Student: The target is a transposase from Erysipelotrichales, and the binder is a nanobody.
Target sequence: QNKTCHRQAVSDTMADKAIEYSKTIYSGCDKDDIEVLILQRFIKKLNEDMAEAERTIGEIIKLAQELPDFNIIKSIPGIGDNLAARIIAELGDMTRFKKKNELVAFAGLDPRISESGQNDGDHMHITKKGNKRLRCLLYLAVTCSIRLKRDDNSIKDFYIKKKQQSNPMCSKAAKTACASKLVRIIYSMCKTGELYQYNK
Starting nanobody sequence: EVQLQASGGGLVQAGGSLRLSCAASRSLSLFKILGWYRQAPGKQRELVASISSFDDLKYPDSVKGRFAISRDNAENTVYLQMNSLKPEDTAVYYCNTRKDPALQFWGQGTQVTVSS

Predicted structure:
């Protein structure tokens, strides 16, 4: 689930470890020369890919900053320039969603219909999700939001509520519930054109 | 930067109609809300009509049913159709585009005068 959201951080850590490892191997141990060459090529390719990604993200942010929803989405606690631009890129034209539940379904965060469902099995293979990249970005935004040391944050309030109720949710379930709340907030704000306002 | 050019004002008798146009120098899709405002002498500028990117419309009661805002994204133009004009509609009319509450742009006004 979080694989895509953490890819950049994992890539940087791998690059650092590979560089450190190559320094320790340069002692002249020949049987590993092929592995060192392979690692050096991977590090070079990784660095090139990271540089290209940085340039691309920078261009996306520049373009996204001109769009009407950028400042609106960015005003949400836990969402900065990078995340706002990436969310906008996945959302596309928000006016295609006539109601907020359509956006929730697009992100794959709608509740299942099977509450009276039962064990038919027909409802069950509604395991096909919506836009996985958007869902990952929303989950990341929730994670960033609940870590903030701010009191005016309805996402964090909701998370704490789910962790403190009489039947507490596990962290993943609570964050998923927060992601559903977040996408509804995004829809409402983009529809009205207002910046984020704290309102329990 | 965004430039807005309003036109179509003029003198008209009570009961008549006018259509105001506002040409934008940038795509209308860059803005969340498009609107028309007016300001009569000695009064504060007031909203007359707005249309959101979701096509939600707002009109004050004083013009509801008589004025209609619309847009043409292909021509980057916002319109205000004003029907059943009254002398109290006399004002300078301004178009406005808004990206968010903190960032908006105003056009030059166009005078509308409704004679009795």
């Amino acid at each position: 689930q979080n694989k895509t959201c953490h890819r950049q951080a994992v890539s940087d850590t791998m690059a650092d470890k590979a560089i450190e490892y190559s320094k320790t191997i340069y002692s002249g141990c020949d049987k590993d020369d092929i592995e060192v060459l392979i690692l050096q090529r991977f590090i070079k390719k990784l660095n090139e890919d990271m540089a290209e990604a940085e340039r691309t993200i920078g261009e996306i942010i520049k373009l996204a900053q001109e769009l009407p929803d950028f400042n609106i989405i960015k005003s949400i606690p836990g969402i900065g320039d990078n995340l706002a631009a990436r969310i906008i890129a996945e959302l596309g034209d928000m006016t295609r969603f006539k109601k907020k539940n359509e956006l929730v379904a697009f992100a794959g965060l709608d509740p299942r219909i099977s509450e009276s469902g039962q064990n038919d099995g027909d409802h069950m293979h509604i395991t096909k999700k919506g836009n996985k990249r958007l869902r990952c970005l929303l989950y990341l935004a929730v994670t960033c939001s609940i870590r903030l040391k701010r009191d005016d944050n309805s996402i964090k309030d909701f998370y704490i509520k789910k962790k403190q109720q009489s039947n507490p949710m596990c962290s993943k379930a609570a964050k998923t519930a927060c992601a559903s709340k977040l996408v509804r907030i995004i829809y409402s704000m983009c529809k009205t054109g207002e910046l984020y306002q704290y309102n329990k | 930067e965004v430039q807005l050019q309003a036109s179509g004002g003029g003198l008209v008798q009570a009961g008549g109609s006018l259509r105001l146009s506002c040409a934008a120098s940038r795509s209308l899709s860059l803005f969340k809300i498009l609107g028309w405002y007016r300001q009569a002498p000695g009064k504060q500028r007031e909203l007359v009509a707005s249309i959101s990117s979701f096509d939600d419309l707002k009109y004050p009661d004083s013009v509801k049913g008589r004025f209609a805002i619309s847009r043409d994204n292909a021509e980057n133009t916002v319109y205000l159709q004003m029907n059943s004009l009254k002398p109290e509609d006399t004002a300078v009319y301004y178009c406005n585009t808004r990206k968010d509450p903190a960032l908006q742009f105003w056009g030059q006004g166009t005078q509308v005068t409704v004679s009795s």
Everything we say about structures and outcomes here is computed by a structure prediction model, and no experiment has checked it.

Student: Numbering each chain straight along its sequence, take K99R, in the binder's CDR3. How would you rate this replacement as a modification to the nanobody's predicted binding?

Tutor: Neutral, most likely; the template stays as it is. K99's side chain hydrogen-bonds to the backbone of the target's Q65 and rests against P68. In the model R99 does a similar job one residue along, hydrogen-bonding to the backbone of E66 and lying against E66, L67 and P68. Both side chains are long and positively charged, which probably explains why one can stand in for the other.

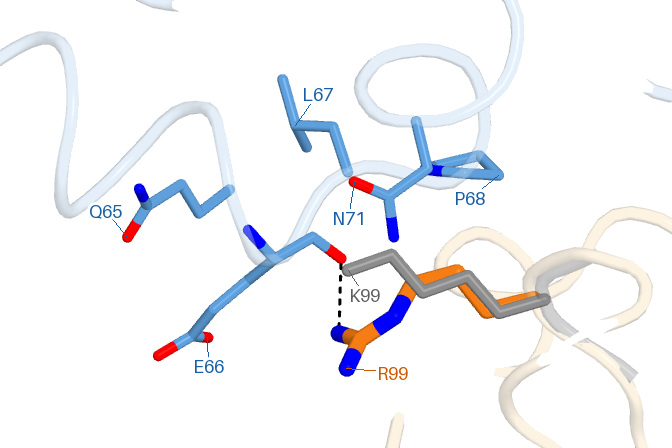
K99R in close-up, with the old side chain gray, the new one orange and the target's Q65, E66, L67, P68 and N71 blue. In every panel, a dashed line is a polar contact in that particular model; only those that persist from model to model count as bonds in the text.

Student: The next candidate changes three CDR1 residues together: L30R, F31Y and K32N. Should it bind the target worse than the template?

Tutor: Yes, far worse, by prediction, so the template is kept. In the template, K32 forms a salt bridge with the target's D69, hydrogen-bonds to the backbone of C190 and packs among P68, I72, C190 and G193. L30 and F31 only graze the target, near P68. The model finds no placement of this variant it can trust, so there are no new contacts to read. Asparagine has no charge to offer D69, which may be a large part of the loss, but three replacements came together and none can be blamed alone.

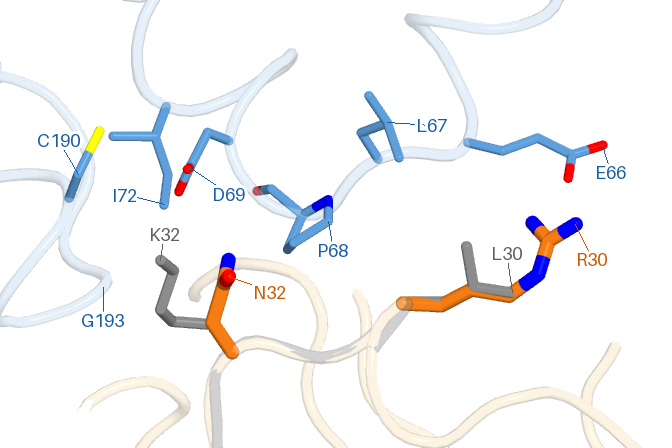
K32N and L30R, with the variant laid onto the earlier design's pose, near the target's E66, L67, P68, D69, I72, C190 and G193.

Student: Now F31Y in CDR1 together with F54G in CDR2. How should this candidate be ranked against the template in predicted binding?

Tutor: Well below it, according to the model, and neither replacement is carried forward. F54 lies across a patch of the target made by M94, T95, Y187, C190 and K191. Glycine has no side chain to cover that patch, and the model again gives no reliable placement. Losing the aromatic ring is the likelier cause, since F31 makes only light contact with P68, but the pair was not separated.

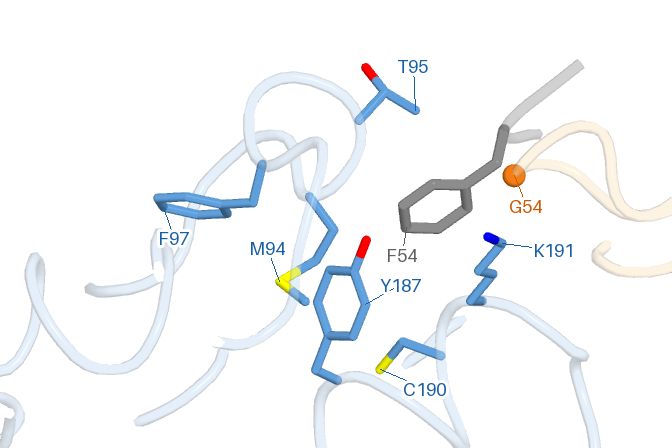
F54G in close-up, with the target's M94, T95, F97, Y187, C190 and K191.

Student: D56F is a single replacement in CDR2. Does it favour binding or disfavour it?

Tutor: It is predicted to disfavour it, plainly though not drastically, so D56 stays. D56 forms a salt bridge with the target's K191. F56 instead packs against K191 and T192, trading a charge pair for greasy contact. Elsewhere the exchange is mixed: S52 gains a hydrogen bond to the backbone of K191 and K58 a salt bridge with E194, while R26 loses its salt bridge with E66 and P101 its packing on E194. A reasonable inference is that an acidic residue suits the lysine better than a ring does.

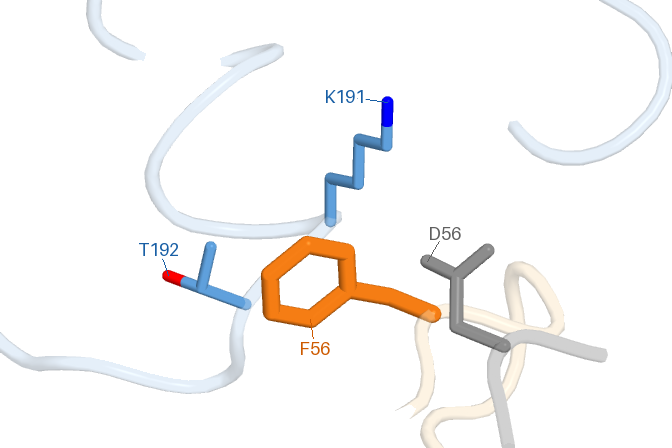
D56F in close-up, with the target's K191 and T192.

Student: Back to CDR1 for K32I, on its own this time. Stronger binder, weaker binder, or no change?

Tutor: Weaker, and by a large margin in the prediction; the template keeps K32. That lysine pairs with D69, hydrogen-bonds to the backbone of C190 and packs on its neighbours. Isoleucine could offer only the packing, and the model does not place the variant with any confidence. Here nothing else changed, so the loss belongs to this position. It probably reflects an acidic residue, D69, left without its positive partner.

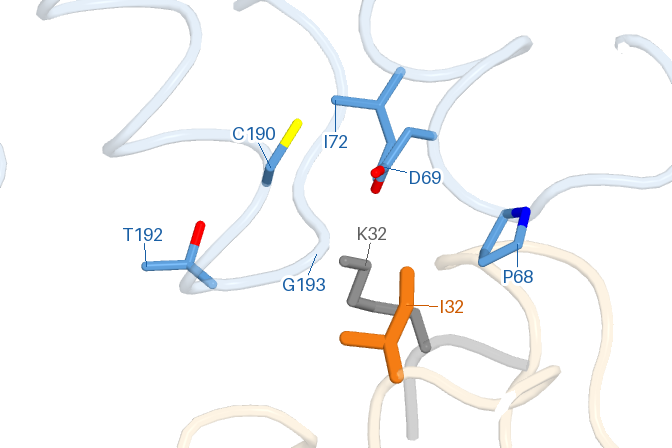
K32I in close-up, with the target's P68, D69, I72, C190, T192 and G193.

Student: The next candidate combines L30F in CDR1 with K99R and P101Q in CDR3. Is it expected to increase the nanobody's affinity for the target?

Tutor: Yes, an increase is expected, and all three replacements go into the template. F30 still only skims E66 and P68, as L30 did. R99 now reaches the backbone of Q65, E66 and L67 while packing on P68. P101 could only pack on E194 and L195. Q101 keeps its place against E194, and its side chain hydrogen-bonds to the backbone of L195 and to Q197, while its own backbone bonds with that of G193. D100 swaps a hydrogen bond to N71 for packing on I72. The new polar contacts at 101 may well help, but K99R alone made no difference earlier, and the trio's gain can't be divided among its members.

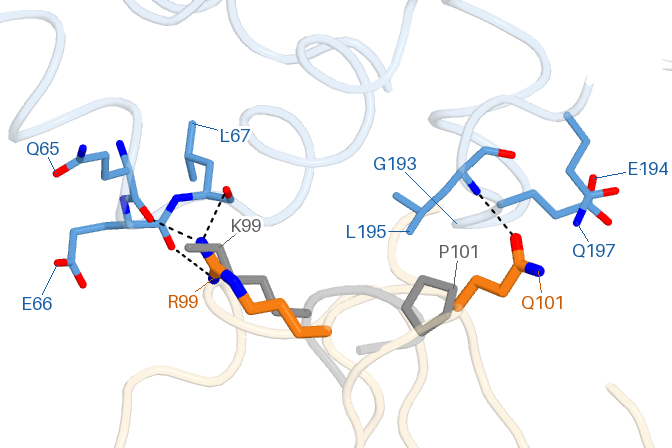
K99R and P101Q in close-up, with the target's Q65, E66, L67, G193, E194, L195 and Q197.

Student: From that new template, Q101T in CDR3. How would you rate it for predicted binding?

Tutor: Beneficial, most likely, so T101 replaces Q101 in the template. T101 keeps the backbone bond with G193, the packing on E194 and the side-chain hydrogen bond to the backbone of L195. It gives up only the hydrogen bond to Q197. Perhaps the shorter side chain is easier to hold in place, and the bond to Q197 was worth little.

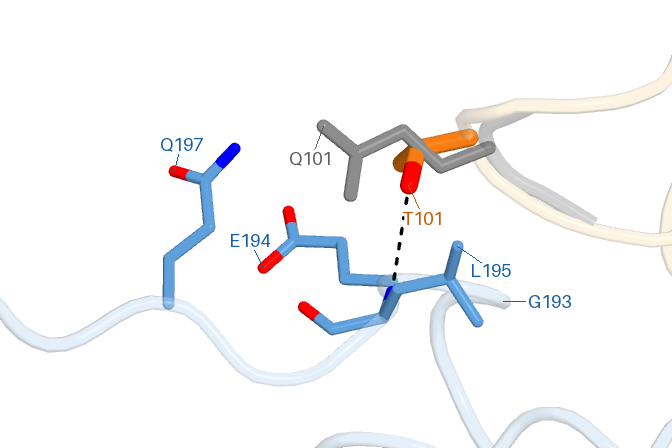
Q101T in close-up, with the target's G193, E194, L195 and Q197.

Student: Three together again: R26N and I33S in CDR1, F54W in CDR2. Should this candidate bind worse than the template?

Tutor: Yes, worse, the model suggests, and the template is unchanged. W54 covers the same target residues as F54, so its listed contacts don't account for the drop. The losses lie elsewhere: N26 no longer has the salt bridge R26 made with E66, S33 misses the light touch I33 had on T192, and D56 lets go of K191. Two lost charge pairs are a plausible cause, though the bundle hides each replacement's share.

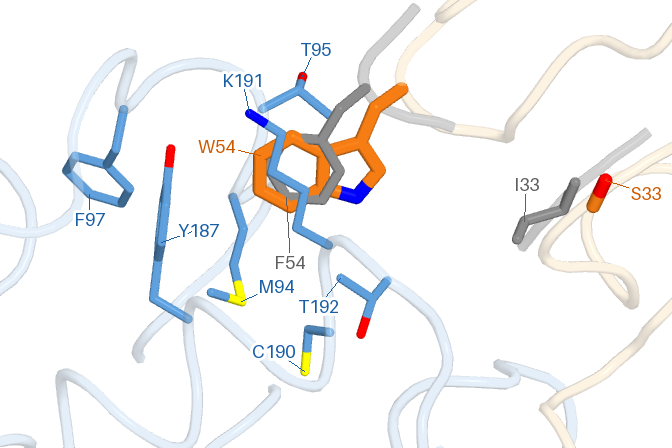
F54W and I33S in close-up, with the target's M94, T95, F97, Y187, C190, K191 and T192.

Student: What about F54Y and D56G in CDR2, with T101A in CDR3? Where does that candidate rank against the template?

Tutor: Far below it, as predicted, and none of the three is kept. Y54 still packs on M94, T95, C190 and K191 but loses Y187. G56 has no side chain to pair with K191. A101 keeps the backbone bond with G193 and the packing on E194, but it cannot make the side-chain hydrogen bond to L195's backbone. K32 also loses its packing on C190. Lost polar contacts at two positions probably add up, though the individual shares remain unknown.

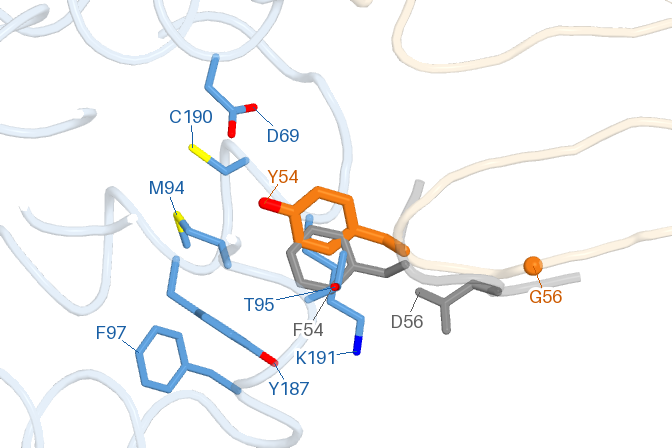
F54Y and D56G in close-up, with the target's D69, M94, T95, F97, Y187, C190 and K191.

Student: S53L sits right beside F54 in CDR2. Does it favour binding or disfavour it?

Tutor: It strongly disfavours it, in the prediction, so S53 stays. The contact list would not tell you that. S53 only brushes the target's T95, while L53 packs on it, and F30 and K32 even gain packing on E66 and I72. The contacts leave the result unexplained. One guess is that a bulky residue here crowds its surroundings.

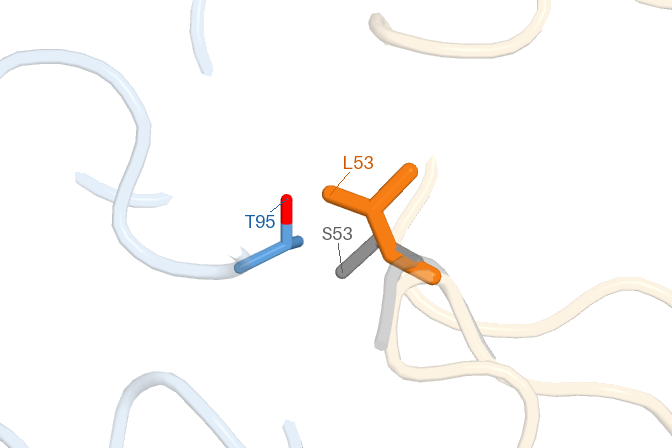
S53L in close-up, with the target's T95.

Student: Two CDR3 replacements next, T101N with L103S. Stronger binder, weaker binder, or no change?

Tutor: Stronger, by prediction, and both enter the template. N101 repeats all of T101's contacts: the backbone bond with G193, the packing on E194 and the side-chain hydrogen bond to the backbone of L195. Position 103 has no steady contact with the target before or after. The only listed gain is F30 now packing on E66, which hardly explains the improvement. Nor can we say which of the two replacements matters more.

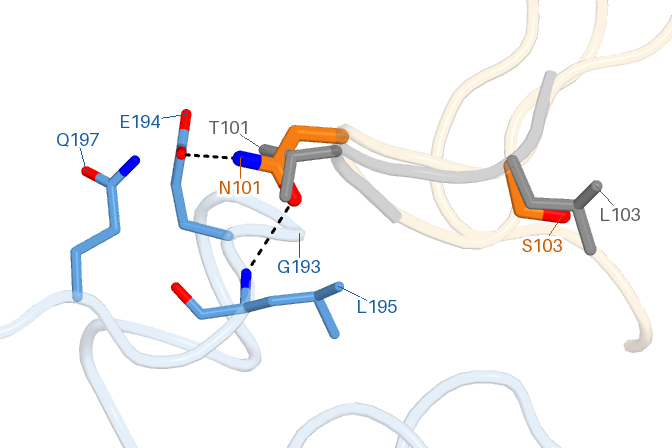
T101N and L103S in close-up, with the target's G193, E194, L195 and Q197.

Student: F31W is a single replacement in CDR1. Is it expected to increase affinity for the target?

Tutor: No; a large decrease is expected, and F31 is retained. Both F31 and W31 merely skim P68, and K32 even picks up packing on I72, so the contacts again give no reason. Tryptophan is larger than phenylalanine, and the extra bulk may be hard to accommodate, but that is only an inference.

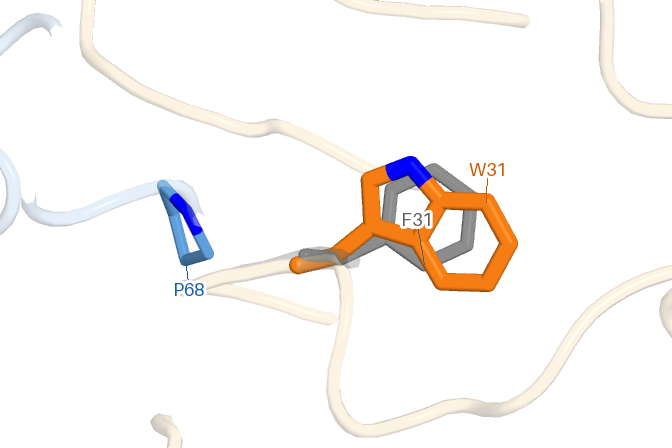
F31W in close-up, with the target's P68.

Student: Now S29Y in CDR1, D56Y in CDR2 and D100W in CDR3, all at once. How would you rate the set for predicted binding?

Tutor: Harmful, most likely, and severely so; the template stands. Y56 loses the salt bridge with K191 and finds no steady contact in its place. W100 packs on N71 as well as the I72 and L195 that D100 already touched. Y29 loses S29's light touch on E66 but still grazes L67 and P68. Meanwhile R99 drops its hydrogen bond to L67's backbone, and N101 drops the one to L195's. The added aromatic surface apparently doesn't repay the lost polar contacts, though no single replacement can be held responsible.

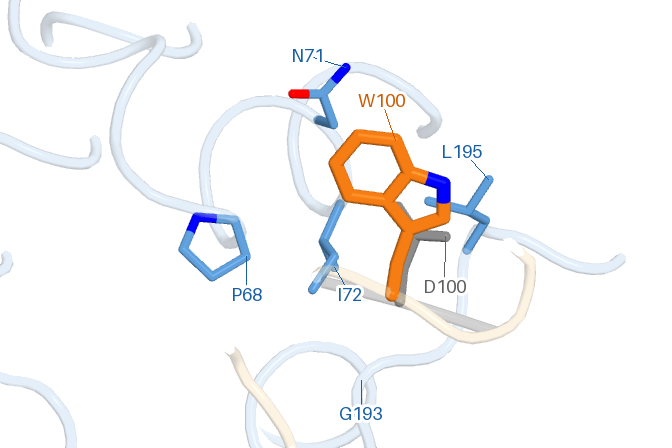
D100W in close-up, with the target's P68, N71, I72, G193 and L195.

Student: K32D in CDR1 comes with D56Q in CDR2. Should this candidate bind worse than the template?

Tutor: Yes, far worse, in the model's estimate, so both original residues stay. K32 is the partner of D69, and D56 the partner of K191. D32 would set a negative charge near another negative charge, and Q56 has no charge to offer the lysine. The model reaches no dependable placement. Charge repulsion at D69 is a likely contributor, but the two effects are not separated.

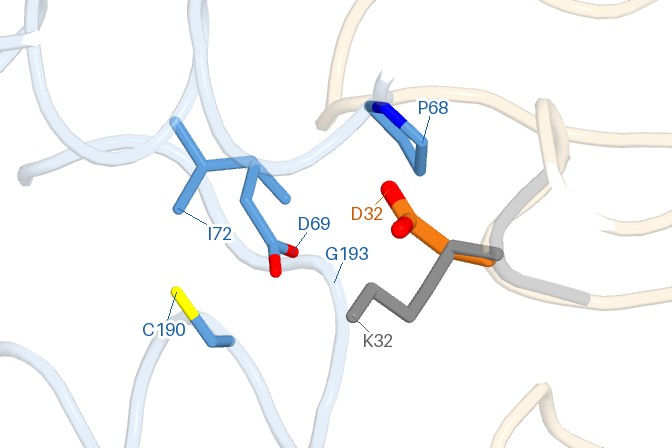
K32D, with the variant laid onto the earlier design's pose, near the target's P68, D69, I72, C190 and G193.

Student: F54Y returns, this time with N101Y in CDR3. How should it be ranked against the template?

Tutor: Far below, on the prediction, and neither is adopted. Y54 keeps M94, T95 and K191 but loses Y187 and C190. Y101 keeps the backbone bond with G193 and the packing on E194, but not the hydrogen bond to L195's backbone. Tyrosine is probably too large to replace asparagine's compact polar contact, though F54Y may share the blame.

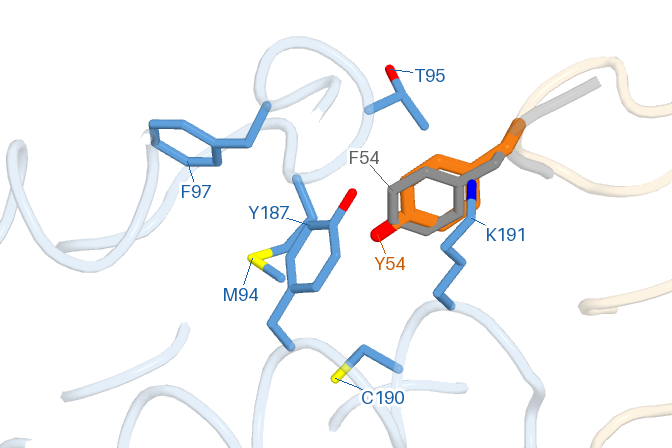
F54Y in close-up, with the target's M94, T95, F97, Y187, C190 and K191.

Student: And N101H by itself? Does it favour binding or disfavour it?

Tutor: It is predicted to disfavour it strongly, so N101 remains. H101 keeps the backbone bond with G193, packs on G193 and E194, and gains a hydrogen bond to E194. What it loses is the hydrogen bond to the backbone of L195. That bond, or the smaller side chain that makes it, seems to matter more than the new one to E194.

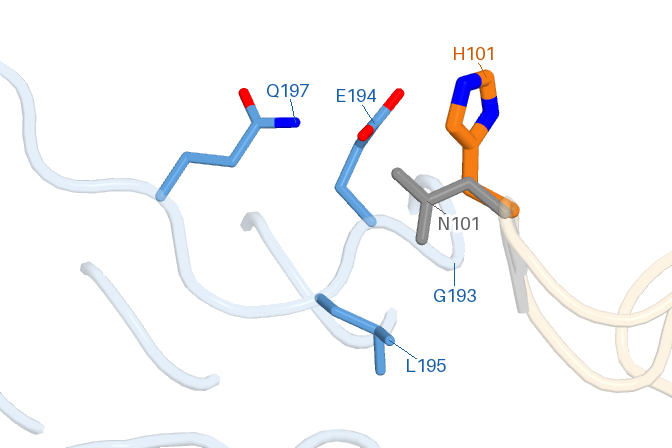
N101H in close-up, with the target's G193, E194, L195 and Q197.

Student: So which design ends up as the overall best?

Tutor: The template carrying L30F, K99R, P101N and L103S, position 101 having passed through Q and T on the way. It is predicted to bind far better than the starting nanobody, and its modelled interface is confident.
Final nanobody sequence: EVQLQASGGGLVQAGGSLRLSCAASRSLSFFKILGWYRQAPGKQRELVASISSFDDLKYPDSVKGRFAISRDNAENTVYLQMNSLKPEDTAVYYCNTRRDNASQFWGQGTQVTVSS

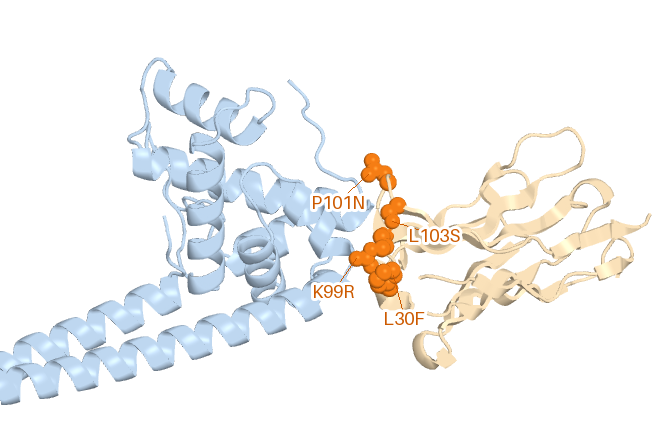
The whole final complex, with the target pale blue, the binder pale orange and the side chains that differ from the start shown as orange spheres.

Student: What does this target want from a binder?

Tutor: The predictions favor matching its charges first. Keep a lysine at 32 for D69 and the backbone of C190: isoleucine alone was very costly, and asparagine and aspartate failed within combinations. Keep an acidic residue at 56 for K191; phenylalanine alone hurt, and glycine, tyrosine and glutamine appeared only in losing sets. R26, facing E66, looks worth keeping, though it was changed only alongside others.

At 54, keep phenylalanine over the patch around M94 and Y187. Glycine, tyrosine and tryptophan all sat in losing combinations, so the case is suggestive rather than proven. At 99, a long, positively charged side chain suits the backbone of Q65 and its neighbours, with lysine and arginine about equal when compared directly.

At 101, choose a compact, uncharged polar residue that can hydrogen-bond to the backbone of L195. Threonine improved on glutamine, and asparagine did better still alongside L103S. Histidine alone lost that bond and ranked far lower, and alanine and tyrosine lost it in losing sets.

Finally, avoid added bulk at 31 and 53, where tryptophan and leucine were each very costly alone for reasons the contacts don't show. More contact is no guarantee of a better predicted binder.